# Reshaping a minibinder against a STAS/SEC14 domain protein

The target is a STAS/SEC14 domain-containing protein from Xanthomonadaceae.

Target sequence: MIEILPAPPHVAAYRFTGTLTAEDHDRCIQDLEARLAGHRRIGIYCDMRGFTGVTPAAVGRDLRYTLGKIGQFDRFARGAVVTGRQWLASVTDFAARFFPQIEIRSFGEDEAEQAMAWAAAVDPDGTAADDR

Starting binder sequence: SDMARYNQAIEELIQAGEKFLFRVDQVIKNTPSPAERRRKGTAELNNFKDDVAALKEKVKDLEPGIRDRAYEILDEAVILAALSLELMLQLH

Every structure and every change in binding described here is predicted, not measured.

## Around the target's Arg64 and Leu67

The first mutant changes the binder's glutamate 18 to glutamine, and the complex is predicted to weaken. Glu18, on helix 1, forms a salt bridge with the target's Arg64, whereas glutamine cannot be placed reliably. The two are similar in size, so the lost charge is the likely cause. The starting design remains the template, the best design so far, on which each mutant is built and against which it is judged.

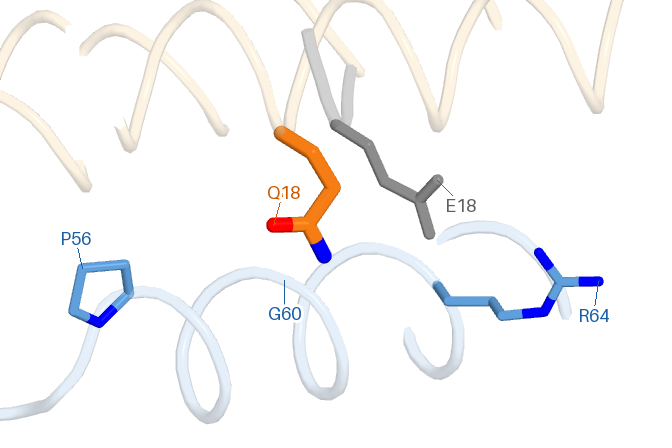
Glutamate 18 (gray) to glutamine (orange), with the target's Pro56, Gly60 and Arg64 in blue. Each close-up shows one of several predicted models, with close polar atoms joined by dashes; some don't hold up in repeat predictions, and the text doesn't count them.

Changing alanine 77 to serine, on helix 3, is expected to leave the binder about as able to bind. Either small side chain only grazes the target's Leu67, and the template keeps alanine.

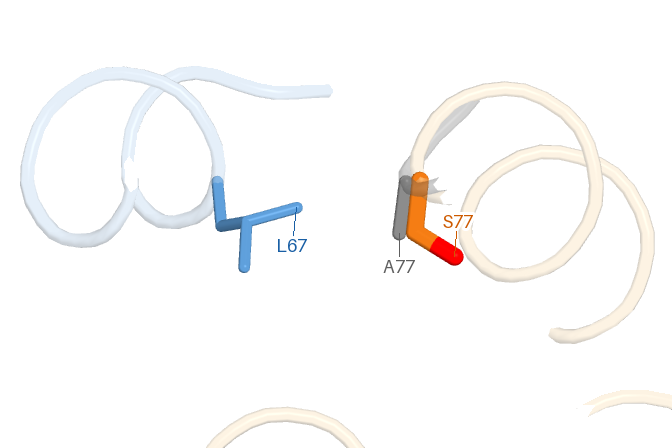
Alanine 77 to serine, beside the target's Leu67.

Where helix 1 takes the substitution isoleucine 14 to phenylalanine, predicted affinity climbs sharply. Both residues lie against the target's Arg64, but a flat ring may cover arginine better. The binder's Glu76 and Ala77 also gain contact with the target's Leu67, while its Leu80 loses the target's Phe99, so the benefit may be partly indirect. This mutant becomes the template.

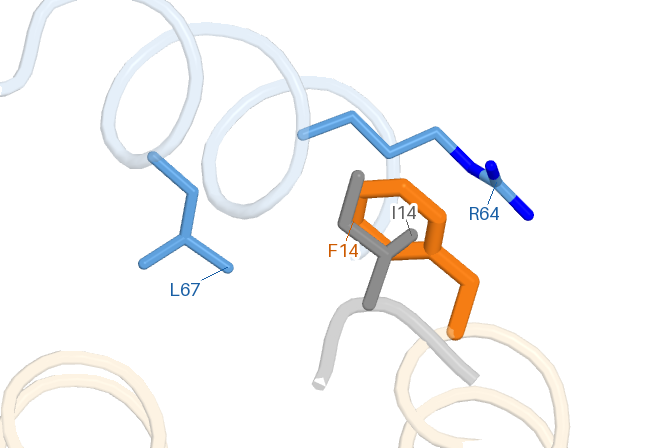
Isoleucine 14 to phenylalanine, with the target's Arg64 and Leu67.

## Around the target's Pro56 and Trp87

Owing to the substitution aspartate 25 to methionine, the modelled complex weakens greatly. Aspartate, on helix 1, rests against the target's Pro56, while methionine has no well-defined placement. A short, charged residue may suit this spot, though that contact alone hardly explains so large a loss.

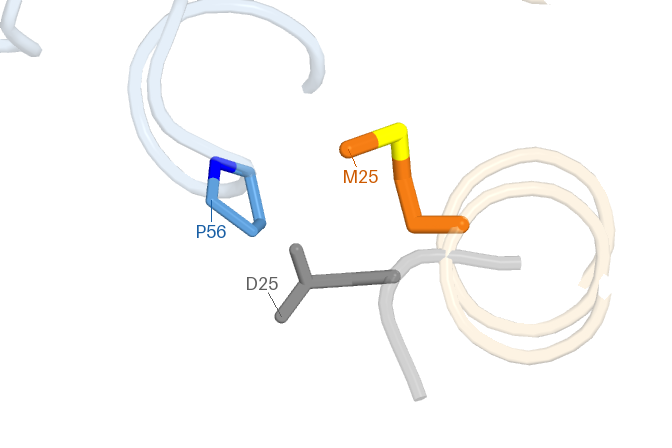
Aspartate 25 to methionine, near the target's Pro56.

The leucine 91 to threonine mutant is predicted to be less able to bind. At the end of helix 3, leucine meets the target's Trp87 and its loop from Phe51 to Val54. Threonine keeps these neighbors except Val54, suggesting that it lacks the necessary nonpolar reach.

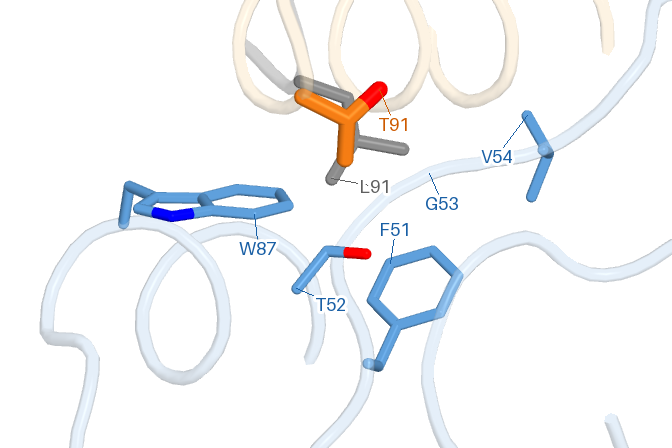
Leucine 91 to threonine, with the target's Phe51 to Val54 and Trp87.

With the adjacent substitution, glutamine 90 to phenylalanine, computed affinity drops steeply. Both side chains touch the target's Trp87, so the contacts leave the loss unexplained. Placing one aromatic ring beside another does not guarantee a gain.

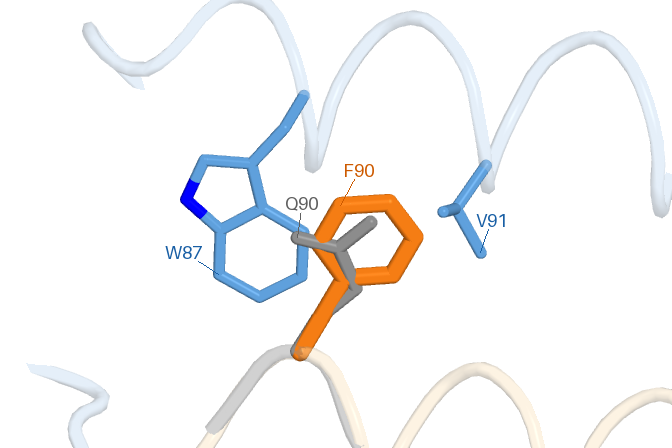
Glutamine 90 to phenylalanine, with the target's Trp87 and Val91.

Changing leucine 21 to threonine, on helix 1, weakens the predicted complex. Leucine spans the target's Val59 and Leu63, but threonine reaches only Val59. Elsewhere, the target's Leu67 trades the binder's Glu76 for Phe14, and the binder's Leu80 regains the target's Phe99. Threonine may suffer because it gives up nonpolar contact without adding an interaction of its own.

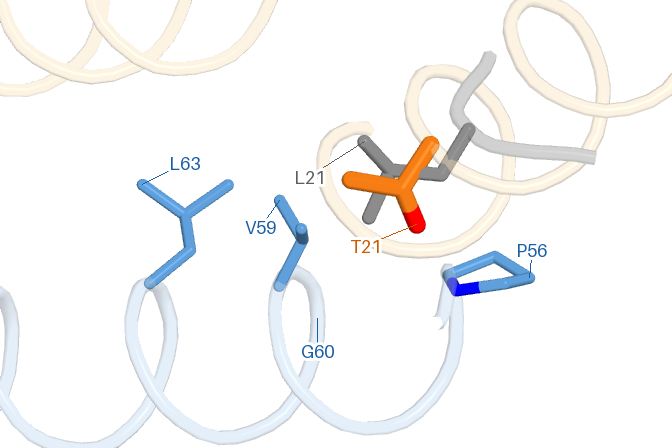
Leucine 21 to threonine, with the target's Pro56, Val59, Gly60 and Leu63.

The glutamine 90 to serine mutant is expected to bind less well, although serine still meets the target's Trp87. With both a larger and a smaller replacement faring worse, glutamine's combination of length and polarity seems to matter.

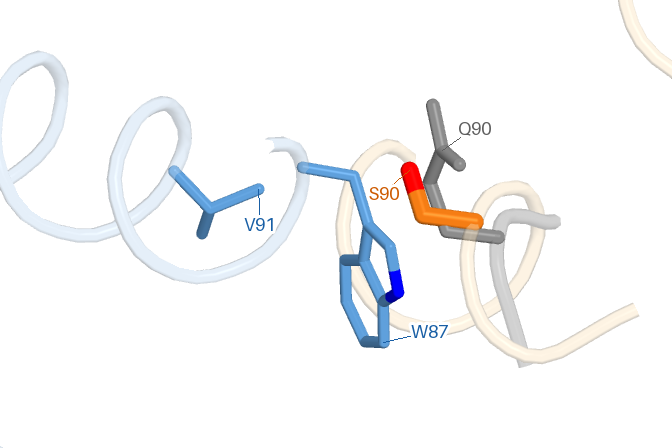
Glutamine 90 to serine, with the target's Trp87 and Val91.

Where helix 3 takes leucine 87 to isoleucine, modelled affinity rises. The side chain keeps the target's Phe51 and Trp87 and exchanges Val54 for Val91. These amino acids are isomers, so the gain probably reflects shape, with isoleucine branching nearer the backbone. Ile87 joins Phe14 in the template.

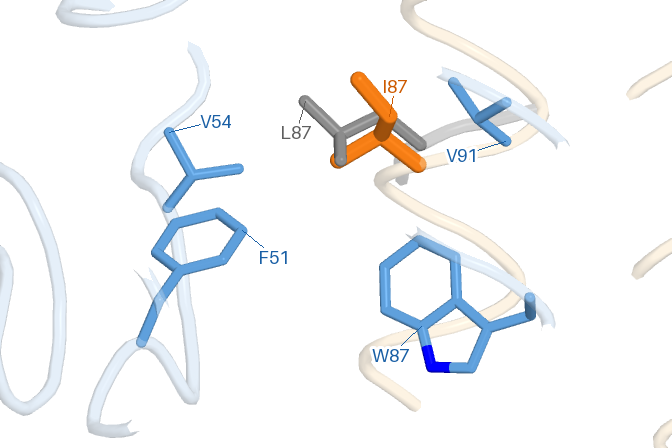
Leucine 87 to isoleucine, among the target's Phe51, Val54, Trp87 and Val91.

## From the target's Leu63 to Ile70

Owing to the substitution glycine 17 to isoleucine, the complex is predicted to strengthen. Glycine, on helix 1, makes no consistent target contact, while isoleucine brushes the target's Leu63 and Leu67. Such light contact may be only part of the reason, since replacing flexible glycine can also steady a helix. Ile17 is carried forward.

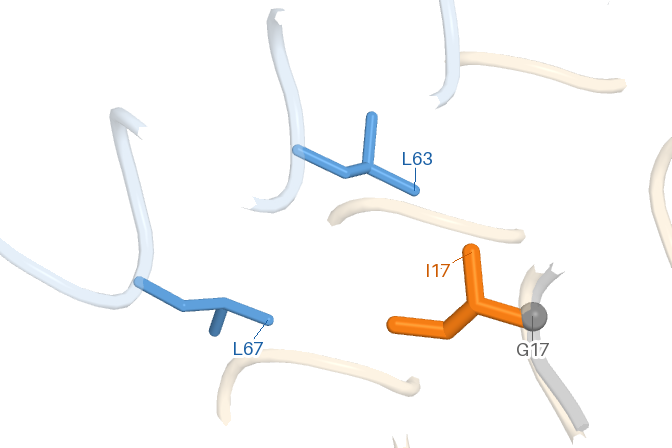
Glycine 17 to isoleucine, with the target's Leu63 and Leu67.

The isoleucine 73 to phenylalanine mutant is computed to bind about as well as the template. On helix 3, the ring keeps the target's Ile70 and adds Leu67. However, the binder's Arg69 loses its packing against that isoleucine, and its Ile87 parts from the target's Trp87. These shifts may cancel, and Ile73 stays.

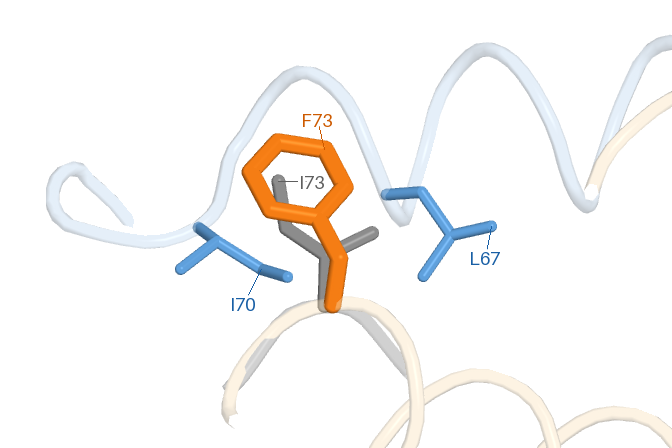
Isoleucine 73 to phenylalanine, with the target's Leu67 and Ile70.

## The target's Phe94 and Phe98

With leucine 83 to isoleucine, predicted affinity is essentially preserved. Both isomers reach from helix 3 to the target's Phe94 and Ala95, so branching appears to matter less than at binder position 87. The template keeps leucine.

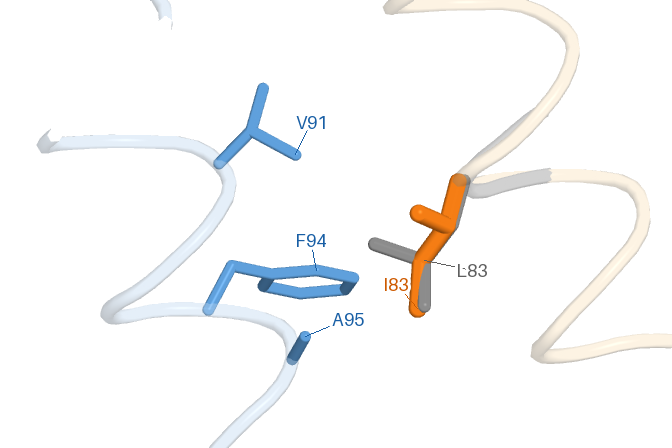
Leucine 83 to isoleucine, with the target's Val91, Phe94 and Ala95.

After the substitution isoleucine 79 to valine, one helical turn away, the modelled complex holds much as before. Valine still reaches the target's Phe98, suggesting that isoleucine's extra carbon contributes little. The template is unchanged.

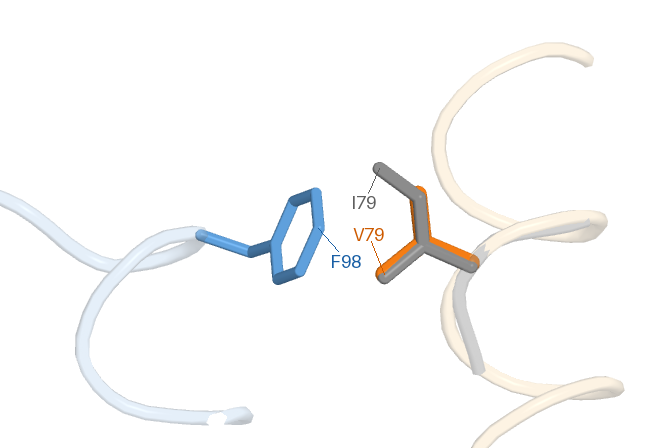
Isoleucine 79 to valine, beside the target's Phe98.

## The target's loop at Ile70

The glutamate 72 to glycine mutant is expected to be about equally able to bind. Contact between this helix 3 position and the target's Ile70 becomes faint, and the binder's Arg69 loses both its packing there and its hydrogen bond to the Ile70 backbone. These interactions seem dispensable, but glycine brings no gain and is not kept.

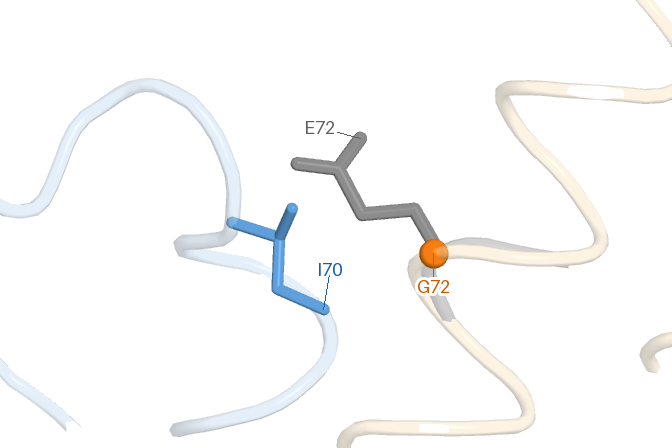
Glutamate 72 to glycine, near the target's Ile70.

With glutamate 72 to serine, computed affinity is again roughly preserved. Serine only skims the target's Ile70. The binder's Arg69 keeps its hydrogen bond but loses its packing, and its Ile87 leaves the target's Trp87. Position 72 looks tolerant, and the template retains glutamate.

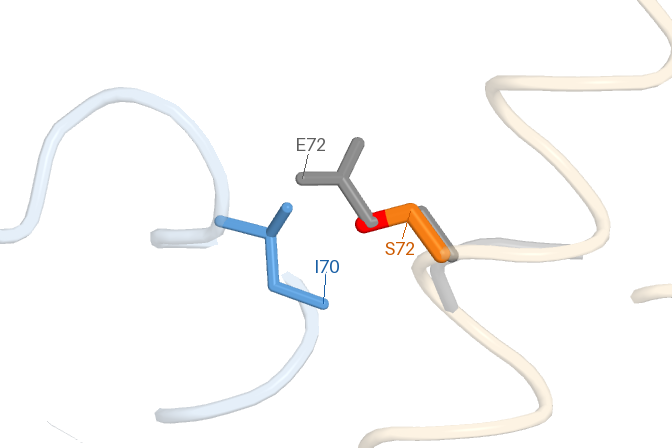
Glutamate 72 to serine, near the target's Ile70.

## The target's Phe51 loop and adjoining helix

Owing to the substitution leucine 91 to asparagine, the predicted complex weakens. Like threonine, asparagine keeps the target's Phe51, Thr52, Gly53 and Trp87 but misses Val54. The binder's Ile17 settles against the target's Leu63, while its Ile87 loses the target's Trp87. Both polar replacements point to a need for leucine's nonpolar bulk.

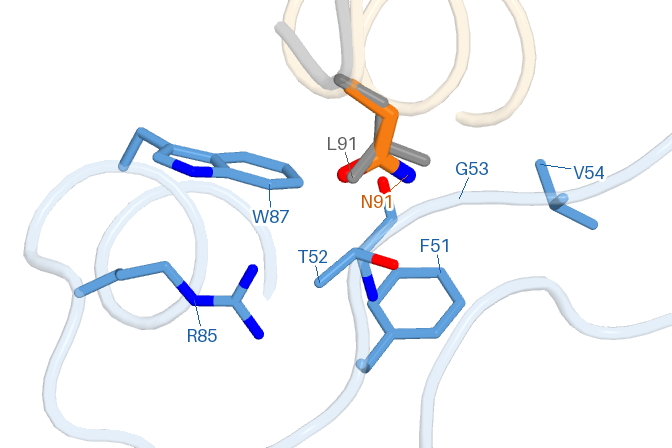
Leucine 91 to asparagine, with the target's Phe51 to Val54, Arg85 and Trp87.

The leucine 21 to serine mutant is predicted to bind about as well as the template, in which leucine now contacts only the target's Val59. Serine keeps that contact, touches the target's Pro56 and hydrogen bonds to its backbone. Meanwhile the binder's Ile17 closes on the target's Leu63, and its Phe14 loses the target's Leu67. The hydrogen bond may supply the compensation that threonine lacked, although threonine was tried on an earlier template. Leu21 stays.

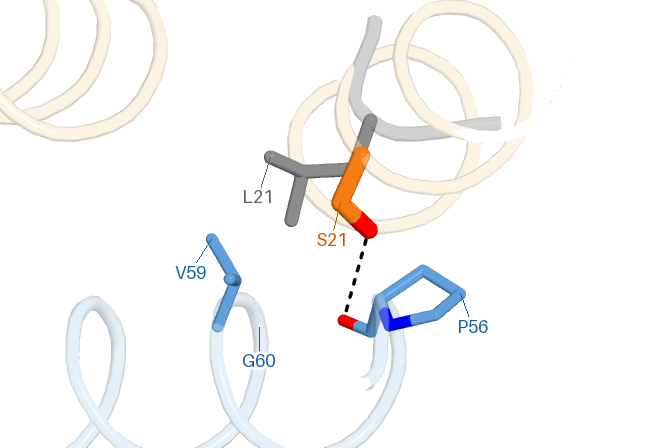
Leucine 21 to serine, with the target's Pro56, Val59 and Gly60.

Where helix 3 takes leucine 80 to tryptophan, expected affinity falls sharply. Leucine nestles among the target's Leu63, Thr66 and Leu67, whereas tryptophan retains only Leu63. The binder's Ile87 also loses the target's Trp87. The double ring is probably too large for the space that leucine fills.

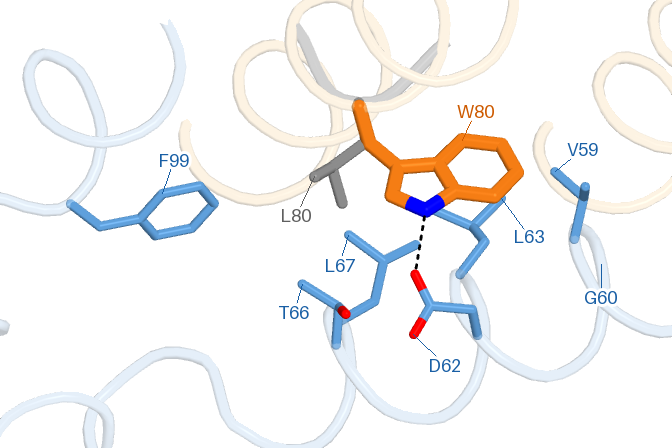
Leucine 80 to tryptophan, with target residues including Leu63, Thr66, Leu67 and Phe99.

## The whole interface

The best design combines isoleucine 14 to phenylalanine, glycine 17 to isoleucine and leucine 87 to isoleucine. It is predicted to bind far better than the start, and its interface is modelled with confidence.

Final binder sequence: SDMARYNQAIEELFQAIEKFLFRVDQVIKNTPSPAERRRKGTAELNNFKDDVAALKEKVKDLEPGIRDRAYEILDEAVILAALSLEIMLQLH

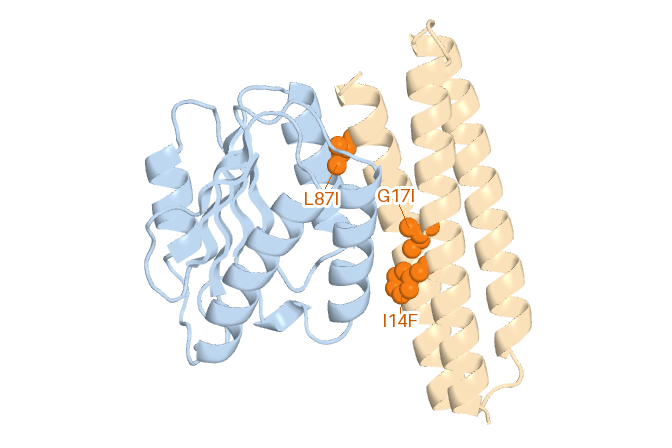
The final complex, with the target pale blue, the binder pale orange and side chains that differ from the start as orange spheres.

The predictions favor a largely nonpolar face across binder helices 1 and 3, with a few specific polar residues. On helix 1, they favor an aromatic ring at 14 and a negative charge at 18 beside the target's Arg64, isoleucine at 17 near its Leu63 and Leu67, and aspartate at 25 against its Pro56. On helix 3, they favor leucine at 80 against the target's Leu63, Thr66 and Leu67, isoleucine at 87 between its Phe51 and Val91, glutamine at 90 beside its Trp87, and leucine at 91 reaching its Val54.

Binder positions 72, 73, 77, 79 and 83 tolerate the substitutions tried, and position 21 accepts leucine or a hydrogen-bonding serine. The predictions argue against neutralizing Glu18, placing threonine at 21, shortening Gln90 or making position 91 polar, and most strongly against the bulkier methionine at 25, tryptophan at 80 and phenylalanine at 90.